# Tuning a minibinder against an SCP2 domain-containing protein

The starting design is a 92-residue minibinder that rests its fourth and fifth helices against an SCP2 domain-containing protein from Actinomycetes.

Target sequence: MPRNSQNRRWRDKVRLSRPLRLHKTRTGGEHVVNAFAEKLELAKLSPEQFTQVLETLHMLGETGAGIELSSLETEVLVDVVQRASREQLKAIADHPELRSAFLDEIFRRMSDHFVPERARHVDFVVAWRFTDGDGEDGFDRFQTVIEDGVCVSSTDLARTPDTTITLSVDDFIRMATGNAAVAAMFVTGKVKVKGEYAPAVRFSGYFDIPKPSGA

Starting design: MEKFFNLSAEKLEKYFGKTSGSSFVDKEDLKEAEKLIEKIKELYEKLGKDEEAKKLFEIMAEHFIKKAKSIESFVDSLELIIQILEIMLEIQ

The two are predicted to dock like this:
Amino acid sequence: MPRNSQNRRWRDKVRLSRPLRLHKTRTGGEHVVNAFAEKLELAKLSPEQFTQVLETLHMLGETGAGIELSSLETEVLVDVVQRASREQLKAIADHPELRSAFLDEIFRRMSDHFVPERARHVDFVVAWRFTDGDGEDGFDRFQTVIEDGVCVSSTDLARTPDTTITLSVDDFIRMATGNAAVAAMFVTGKVKVKGEYAPAVRFSGYFDIPKPSGA
Amino acid sequence: MEKFFNLSAEKLEKYFGKTSGSSFVDKEDLKEAEKLIEKIKELYEKLGKDEEAKKLFEIMAEHFIKKAKSIESFVDSLELIIQILEIMLEIQ
Repeated sequence: MPRNSQNRRWRDKVRLSRPLRLHKTRTGGEHVVNAFAEKLELAKLSPEQFTQVLETLHMLGETGAGIELSSLETEVLVDVVQRASREQLKAIADHPELRSAFLDEIFRRMSDHFVPERARHVDFVVAWRFTDGDGEDGFDRFQTVIEDGVCVSSTDLARTPDTTITLSVDDFIRMATGNAAVAAMFVTGKVKVKGEYAPAVRFSGYFDIPKPSGA
Repeated sequence: MEKFFNLSAEKLEKYFGKTSGSSFVDKEDLKEAEKLIEKIKELYEKLGKDEEAKKLFEIMAEHFIKKAKSIESFVDSLELIIQILEIMLEIQ
């Protein structure tokens, strides 16, 4: 029995080849944002200047020019996080609009890099609680549902979680991009887990997110 | 952009101005800002007929400059703007 239309897309196991992307009118903006991310000396920016660059990119993305976080190649995003200082990443986490944009992008890319074969027979719900959020209790909340070979993250909190993971957004950004060791985050208390531990420990293994270059 | 390219050390000193008893505007930073503005003008003109790149640059430059609170941070913003222009020319 087909479970939903998403199952058909992953069956092809074909990442879209993009030899020319003959398609939409977005190549100029994509080249610009990736070039900026690769070439700017981000480590020389104050946290305020870093967020100003990101705010400008966000504002430009609203014009439809293709200059936006979603246009970054994942390898480039991972490298930006690698190069960013802890203070720069904290500034993202403390900026409501940028915080939300980065969480959305990371969760979207987790779905894109999900490897169904590694999660065959896995049904698992993770609740994310991000500290210093705007929610009623001071948390921003998401759920990631892995079910039937599909991984979906959203703010829909209807499922009963098997595991609740609590951490800061800046720690999540580093961890999700391979820029922080999960075990070290756990040992130092930066990541707190409630509920089932074994699935939480295996969670990162379900994804093939590019690793930081030059680590 | 015409307003930006007409900034001089005197206008910048007034803008960031020394306040009696609090801070002063560093003369080396004022000189550096003038040099960087001239370099930005040269790079901007090299964009030539690329009106999309010029418009994108103008939006970014205005945003960074508007947010600068000291001559030092203004100089840092100008250096960032130069990097952006150099990247735009490289991919042109």

Binder helix 4 lies along target Gln52, Thr56 and Leu60, while helix 5 covers target Phe36, Leu40 and Leu45. Salt bridges join binder Lys67 to target Glu55 and binder Glu90 to target Lys39.

All structures and binding outcomes here are computed, not measured. Each mutant carries substitutions in the working design, the best binder so far.

## Ile87→Phe/Ile91→Val

Q: Would Ile87→Phe/Ile91→Val disrupt binding to the target?

A: Yes, predicted binding is weaker, so the starting design stays. On helix 5, Ile87 nestles among target Ala35, Phe36, Lys39 and Leu40, and Ile91 meets target Val32 and Ala35. The mutant cannot be placed reliably. Perhaps the ring crowds one site while valine underfills the other.

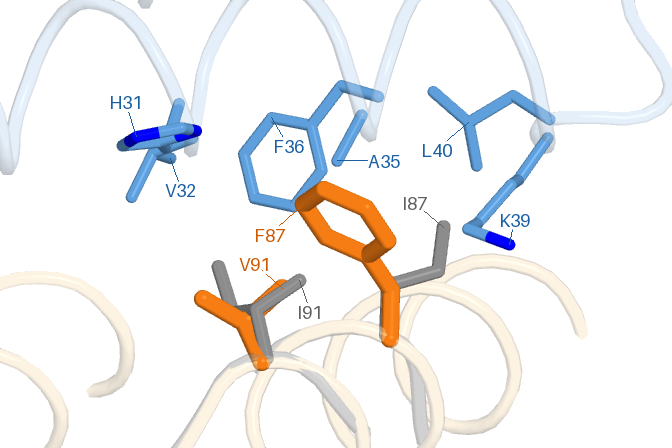
Ile87→Phe/Ile91→Val overlaid on the earlier pose, with old side chains gray, new ones orange, and target residues including Val32, Phe36 and Lys39 blue. Only one of the repeated predictions is pictured each time, with dashes for its possible hydrogen bonds; the description keeps to bonds found in a majority of the models.

## Leu7→Phe/Lys55→Leu/Phe64→Leu

Q: Does the Leu7→Phe/Lys55→Leu/Phe64→Leu mutant bind less well than the working design?

A: No, it is predicted to bind better, and becomes the working design. On helix 4, Leu55 reaches target Arg18, where lysine had no lasting partner. Leu64 keeps target Gln52 but loses Val53, and loop position 7 stays off the interface. Binder Ile59 also gains target Trp10 and Val14, so broader packing may explain the improvement.

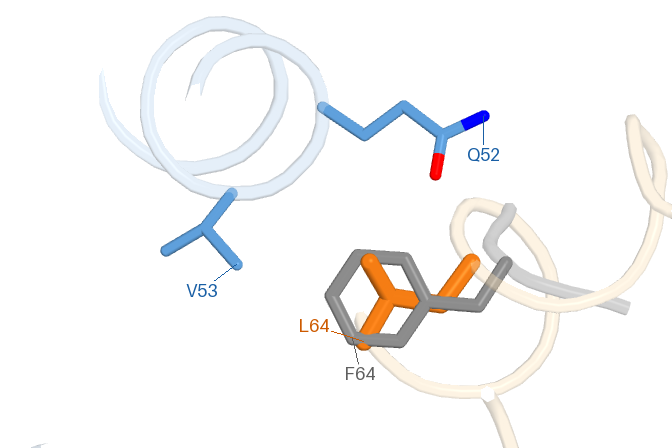
Phe64→Leu beside target Gln52 and Val53, with the old binder overlaid on the new pose.

## Lys67→Pro/Leu80→Ile

Q: Does Lys67→Pro/Leu80→Ile cost us anything in binding?

A: Yes, predicted binding drops, and the pair is set aside. Ile80 on helix 5 still meets target Leu45 and Gln49. Pro67 touches target Gln52 but gives up lysine's salt bridge to Glu55. Lacking a backbone amide hydrogen, proline may also distort helix 4.

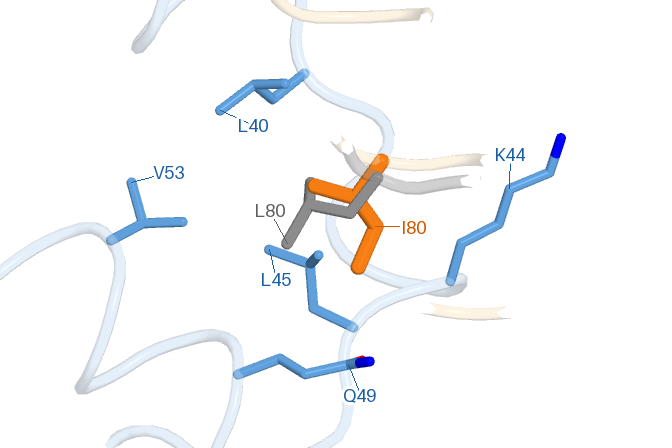
Leu80→Ile among target Leu45, Gln49 and Val53.

## Glu52→Asp/Ser77→Asn

Q: Does Glu52→Asp/Ser77→Asn render the binder less effective?

A: No, it is modelled as more effective, and both substitutions carry forward. The old residues only graze the target. Asp52 on helix 4 forms a salt bridge with target Arg18 and a hydrogen bond to the backbone of Arg21. Asn77 on helix 5 hydrogen-bonds to target Gln49 and Gln52, plausibly because its amide reaches farther than serine's hydroxyl.

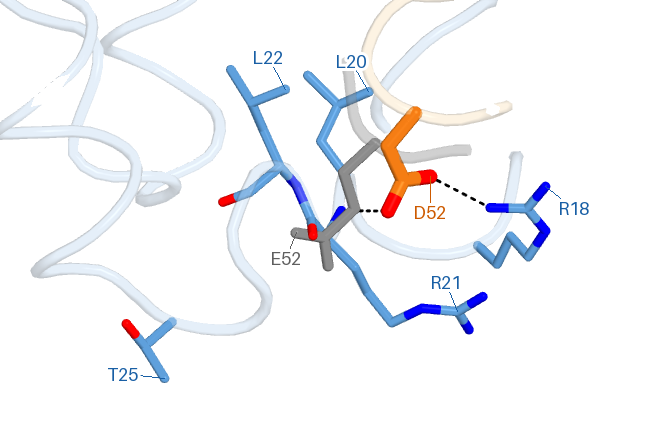
Glu52→Asp near target Arg18, Arg21 and Thr25.

## Leu80→Trp/Ile84→Val

Q: Would Leu80→Trp/Ile84→Val hurt the binder's grip?

A: Yes, it is expected to weaken binding greatly, and is dropped. Leu80 fits against target Leu45, Gln49 and Val53, and Ile84, a helical turn away, touches target Phe36. No dependable pose emerges for the mutant. Tryptophan may be too bulky, and valine too short.

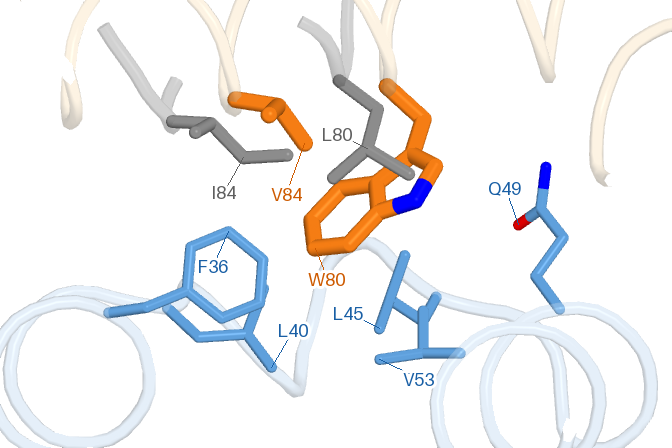
Leu80→Trp/Ile84→Val with target Phe36, Leu45 and Val53.

## Ala53→Met/Gln83→Ile

Q: What does Ala53→Met/Gln83→Ile do to the interaction?

A: It loosens the predicted interaction and is not kept. Position 53 on helix 4 only brushes the target either way. Gln83 on helix 5 lies against target Leu40 and hydrogen-bonds to the backbone of Glu41. Isoleucine's side chain cannot make that bond, which may contribute to the loss.

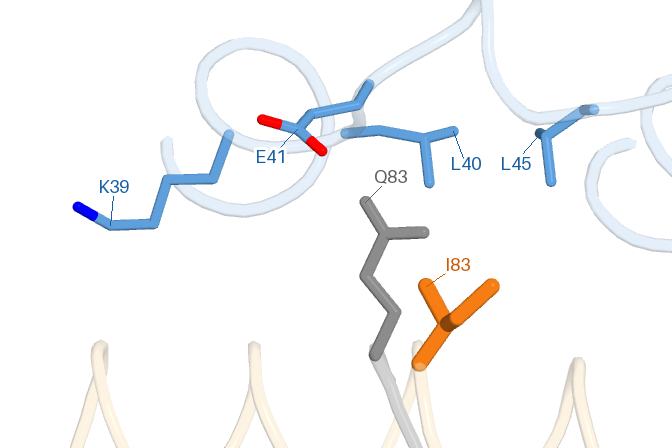
Gln83→Ile beside target Leu40, Glu41 and Leu45.

## Met60→Arg/Leu80→Tyr

Q: Would Met60→Arg/Leu80→Tyr disrupt binding?

A: Yes, severely in the prediction, so the working design stands. Met60 on helix 4 rests on target Phe36 and Thr56. The mutant's placement is uncertain, but arginine would bring charge into a largely nonpolar patch, and tyrosine could crowd target Leu45 and Val53.

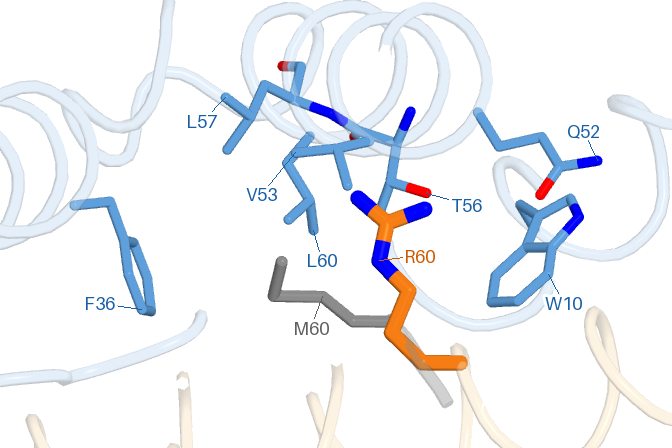
Met60→Arg overlaid on the earlier pose, near target Phe36, Thr56 and Leu60.

## Gln83→Met/Met88→Arg

Q: Does the Gln83→Met/Met88→Arg mutant bind less well than the working design?

A: Yes, its computed binding is far poorer, and it is discarded. With no trustworthy pose, we can only infer why. Methionine cannot donate glutamine's hydrogen bond to target Glu41, and arginine puts a charge where Met88 on helix 5 covers target Phe36.

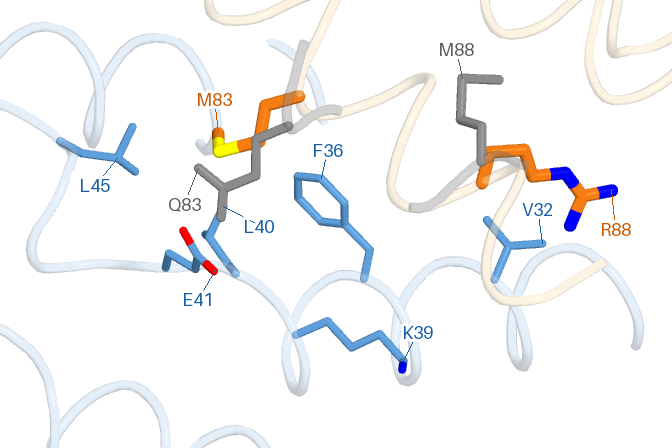
Gln83→Met/Met88→Arg with target Phe36, Leu40 and Glu41.

## Ile59→Leu/Leu80→Ala/Ile84→Phe

Q: Does Ile59→Leu/Leu80→Ala/Ile84→Phe cost us any binding?

A: Yes, much predicted binding is lost, and none of the three is kept. Ile59 on helix 4 touches target Trp10 and Leu60, but the mutant's contacts are unresolved. Alanine may leave a hollow beside target Leu45, while phenylalanine may collide with target Phe36.

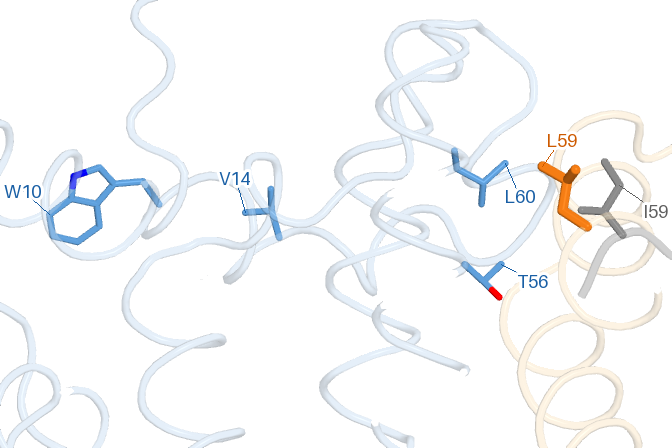
Ile59→Leu near target Trp10, Val14 and Leu60.

## His63→Val/Gln83→Glu

Q: Does His63→Val/Gln83→Glu make the binder less effective?

A: Yes, far less effective as modelled, so it is rejected. His63 on helix 4 hydrogen-bonds to target Glu55, whereas valine merely touches target Gln52 and Met59. Glu83 trades the bond to target Glu41's backbone for a negative charge near that acidic residue. The binder shifts, possibly reflecting both repulsion and lost bonds.

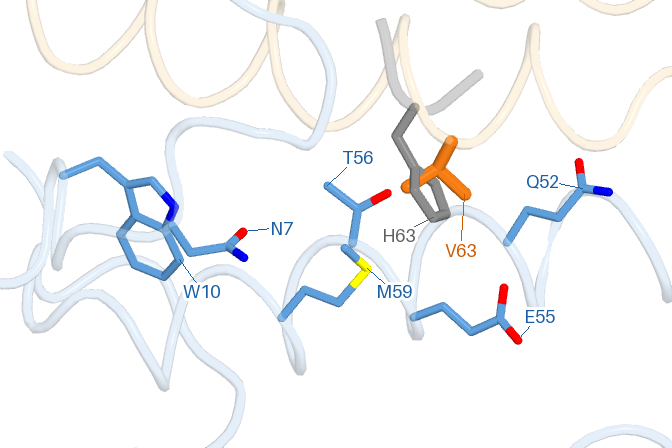
His63→Val among target Trp10, Gln52, Glu55 and Met59.

## Lys67→Leu/Met88→Gln

Q: Would Lys67→Leu/Met88→Gln hurt the grip on the target?

A: Yes, the predicted grip weakens sharply, and the working design stays. Leu67 retains target Gln52 but loses the salt bridge to Glu55. Gln88 still meets target Phe36, though a polar amide probably suits that ring less well than methionine does.

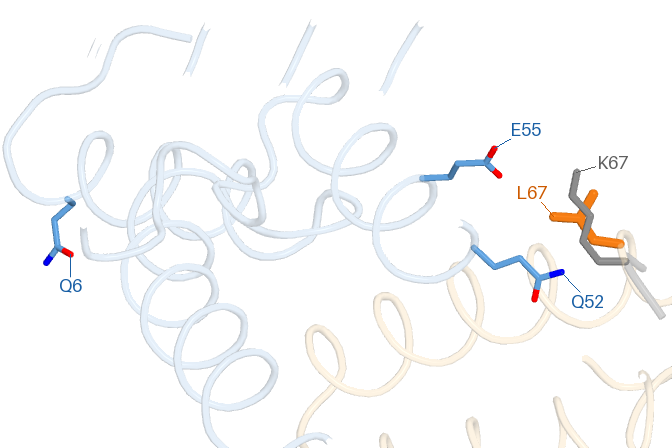
Lys67→Leu beside target Gln52 and Glu55.

## Phe24→Gly/Leu56→Phe

Q: What does Phe24→Gly/Leu56→Phe do to the interaction?

A: It greatly tightens the predicted interaction, giving a new working design. Leu56 on helix 4 touches target Leu22, Leu60 and Ile67. With the binder repositioned, Phe56 sits among target Val32, Phe36, Leu57 and Ile67, and its larger ring plausibly fills this hydrophobic pocket better. Loop position 24 has no stable target partner either way, although glycine could act indirectly.

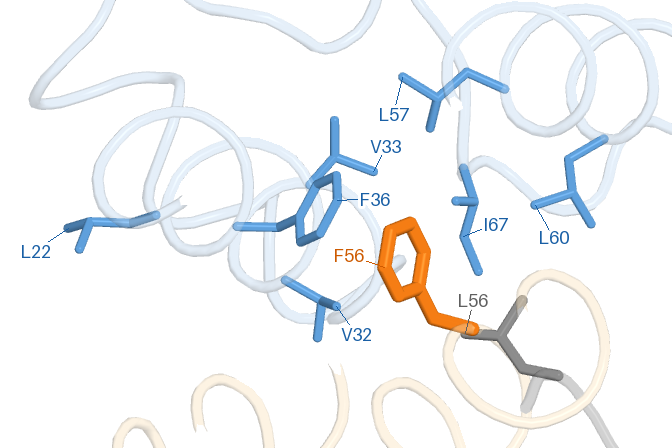
Leu56→Phe among target Val32, Phe36, Leu57 and Ile67.

## Ala53→Ile/Ile59→Val

Q: Would Ala53→Ile/Ile59→Val disrupt binding?

A: No, it enhances predicted binding, and both are kept. Ile53, like alanine, only skims target Val32. Val59 holds target Leu60 and adds Thr56, while binder Leu55 also reaches target Leu60. The smaller valine may let helix 4 settle more snugly.

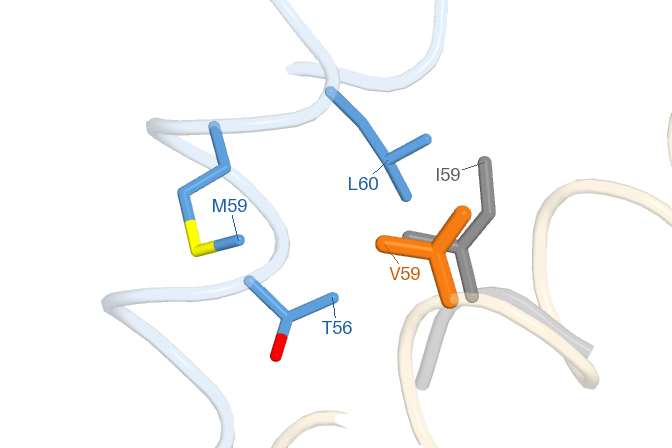
Ile59→Val with target Thr56, Met59 and Leu60.

## Gln83→Leu/Met88→Gly

Q: Does the Gln83→Leu/Met88→Gly mutant bind less well than the working design?

A: Yes, it is predicted to bind far less well, and is dropped. Leu83 meets target Leu40 but forfeits the hydrogen bond to Glu41. Met88 covers target Val32 and Phe36, whereas glycine hardly reaches the ring, probably leaving a gap and perhaps loosening helix 5.

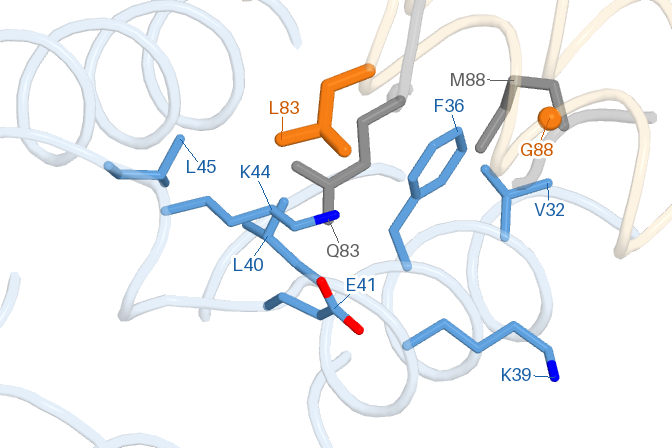
Gln83→Leu/Met88→Gly near target Val32, Phe36, Leu40 and Glu41.

## Asn77→Ile/Met88→Ile

Q: Does Asn77→Ile/Met88→Ile cost us anything?

A: Yes, a great deal of computed binding, so neither carries forward. Ile77 loses the hydrogen bonds to target Gln49 and Gln52, and Ile88 loses target Val32 and Phe36. Being hydrophobic seems insufficient at position 88, where methionine's reach may matter.

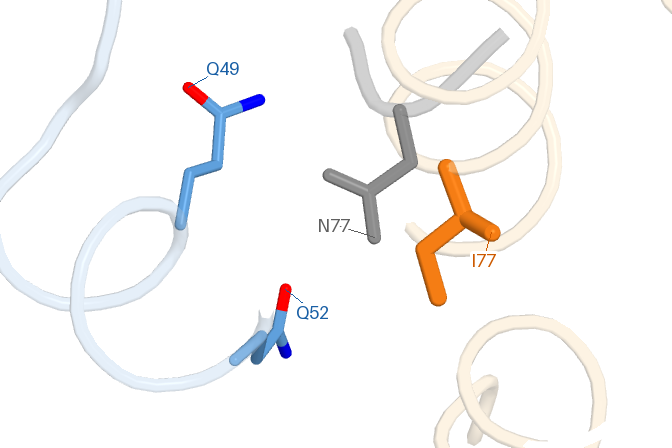
Asn77→Ile beside target Gln49 and Gln52.

## Glu45→Ala/Met60→Leu

Q: Does Glu45→Ala/Met60→Leu render the binder less effective?

A: No, it is predicted to be about equally effective, and the working design is retained. Position 45 on helix 3 makes no lasting target contact. Leu60 meets target Phe36, Val53 and Thr56 just as methionine does, suggesting that a similarly sized hydrophobic residue serves here.

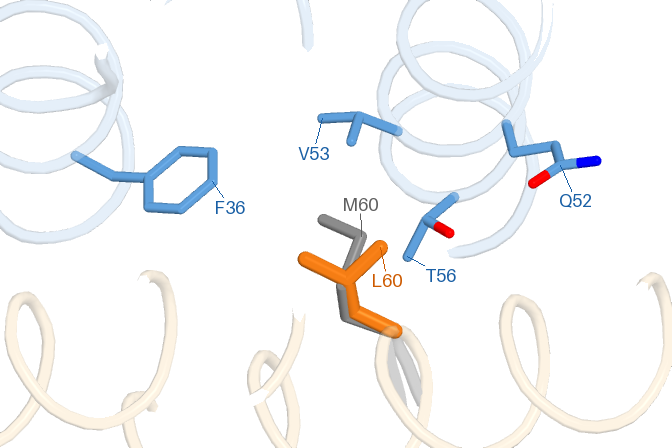
Met60→Leu with target Phe36, Val53 and Thr56.

## What this target wants from a binder

The best design overall combines Leu7→Phe/Phe24→Gly/Glu52→Asp/Ala53→Ile/Lys55→Leu/Leu56→Phe/Ile59→Val/Phe64→Leu/Ser77→Asn. It is predicted to bind far better than the start, with a confidently modelled interface.

Final design: MEKFFNFSAEKLEKYFGKTSGSSGVDKEDLKEAEKLIEKIKELYEKLGKDEDIKLFFEVMAEHLIKKAKSIESFVDNLELIIQILEIMLEIQ

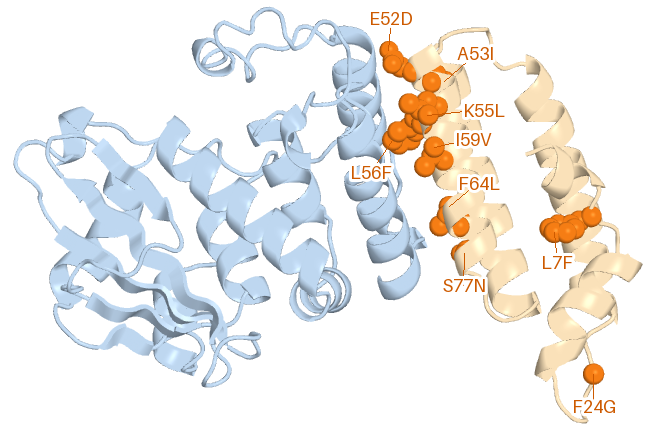
The final complex, with the target pale blue, the binder pale orange, and side chains that differ from the start as orange spheres.

No substitution is tested alone, so preferences at individual positions are inferences. The predictions favor a hydrophobic cluster around target Phe36: an aromatic ring at binder position 56, methionine or leucine at 60, isoleucines at 84 and 87, and a long, flexible methionine at 88. Alongside it, binder Leu55 and Val59 cover target Leu60, and binder Leu80 fits target Leu45.

Around that core, they favor polar partners: binder Asn77 for target Gln49 and Gln52, binder His63 for target Glu55, and binder Glu90 for target Lys39. Binder Gln83 bonds to the target backbone at Glu41, and in the final pose binder Asp52 does so at Gly29.

The predictions disfavor mutants that put charge against target Phe36, place aromatic rings at binder positions 80, 84 or 87, or strip back the side chains at 80 or 88. They also disfavor those that replace binder Lys67 with a nonpolar residue or give up the hydrogen bonds from binder positions 63, 77 and 83.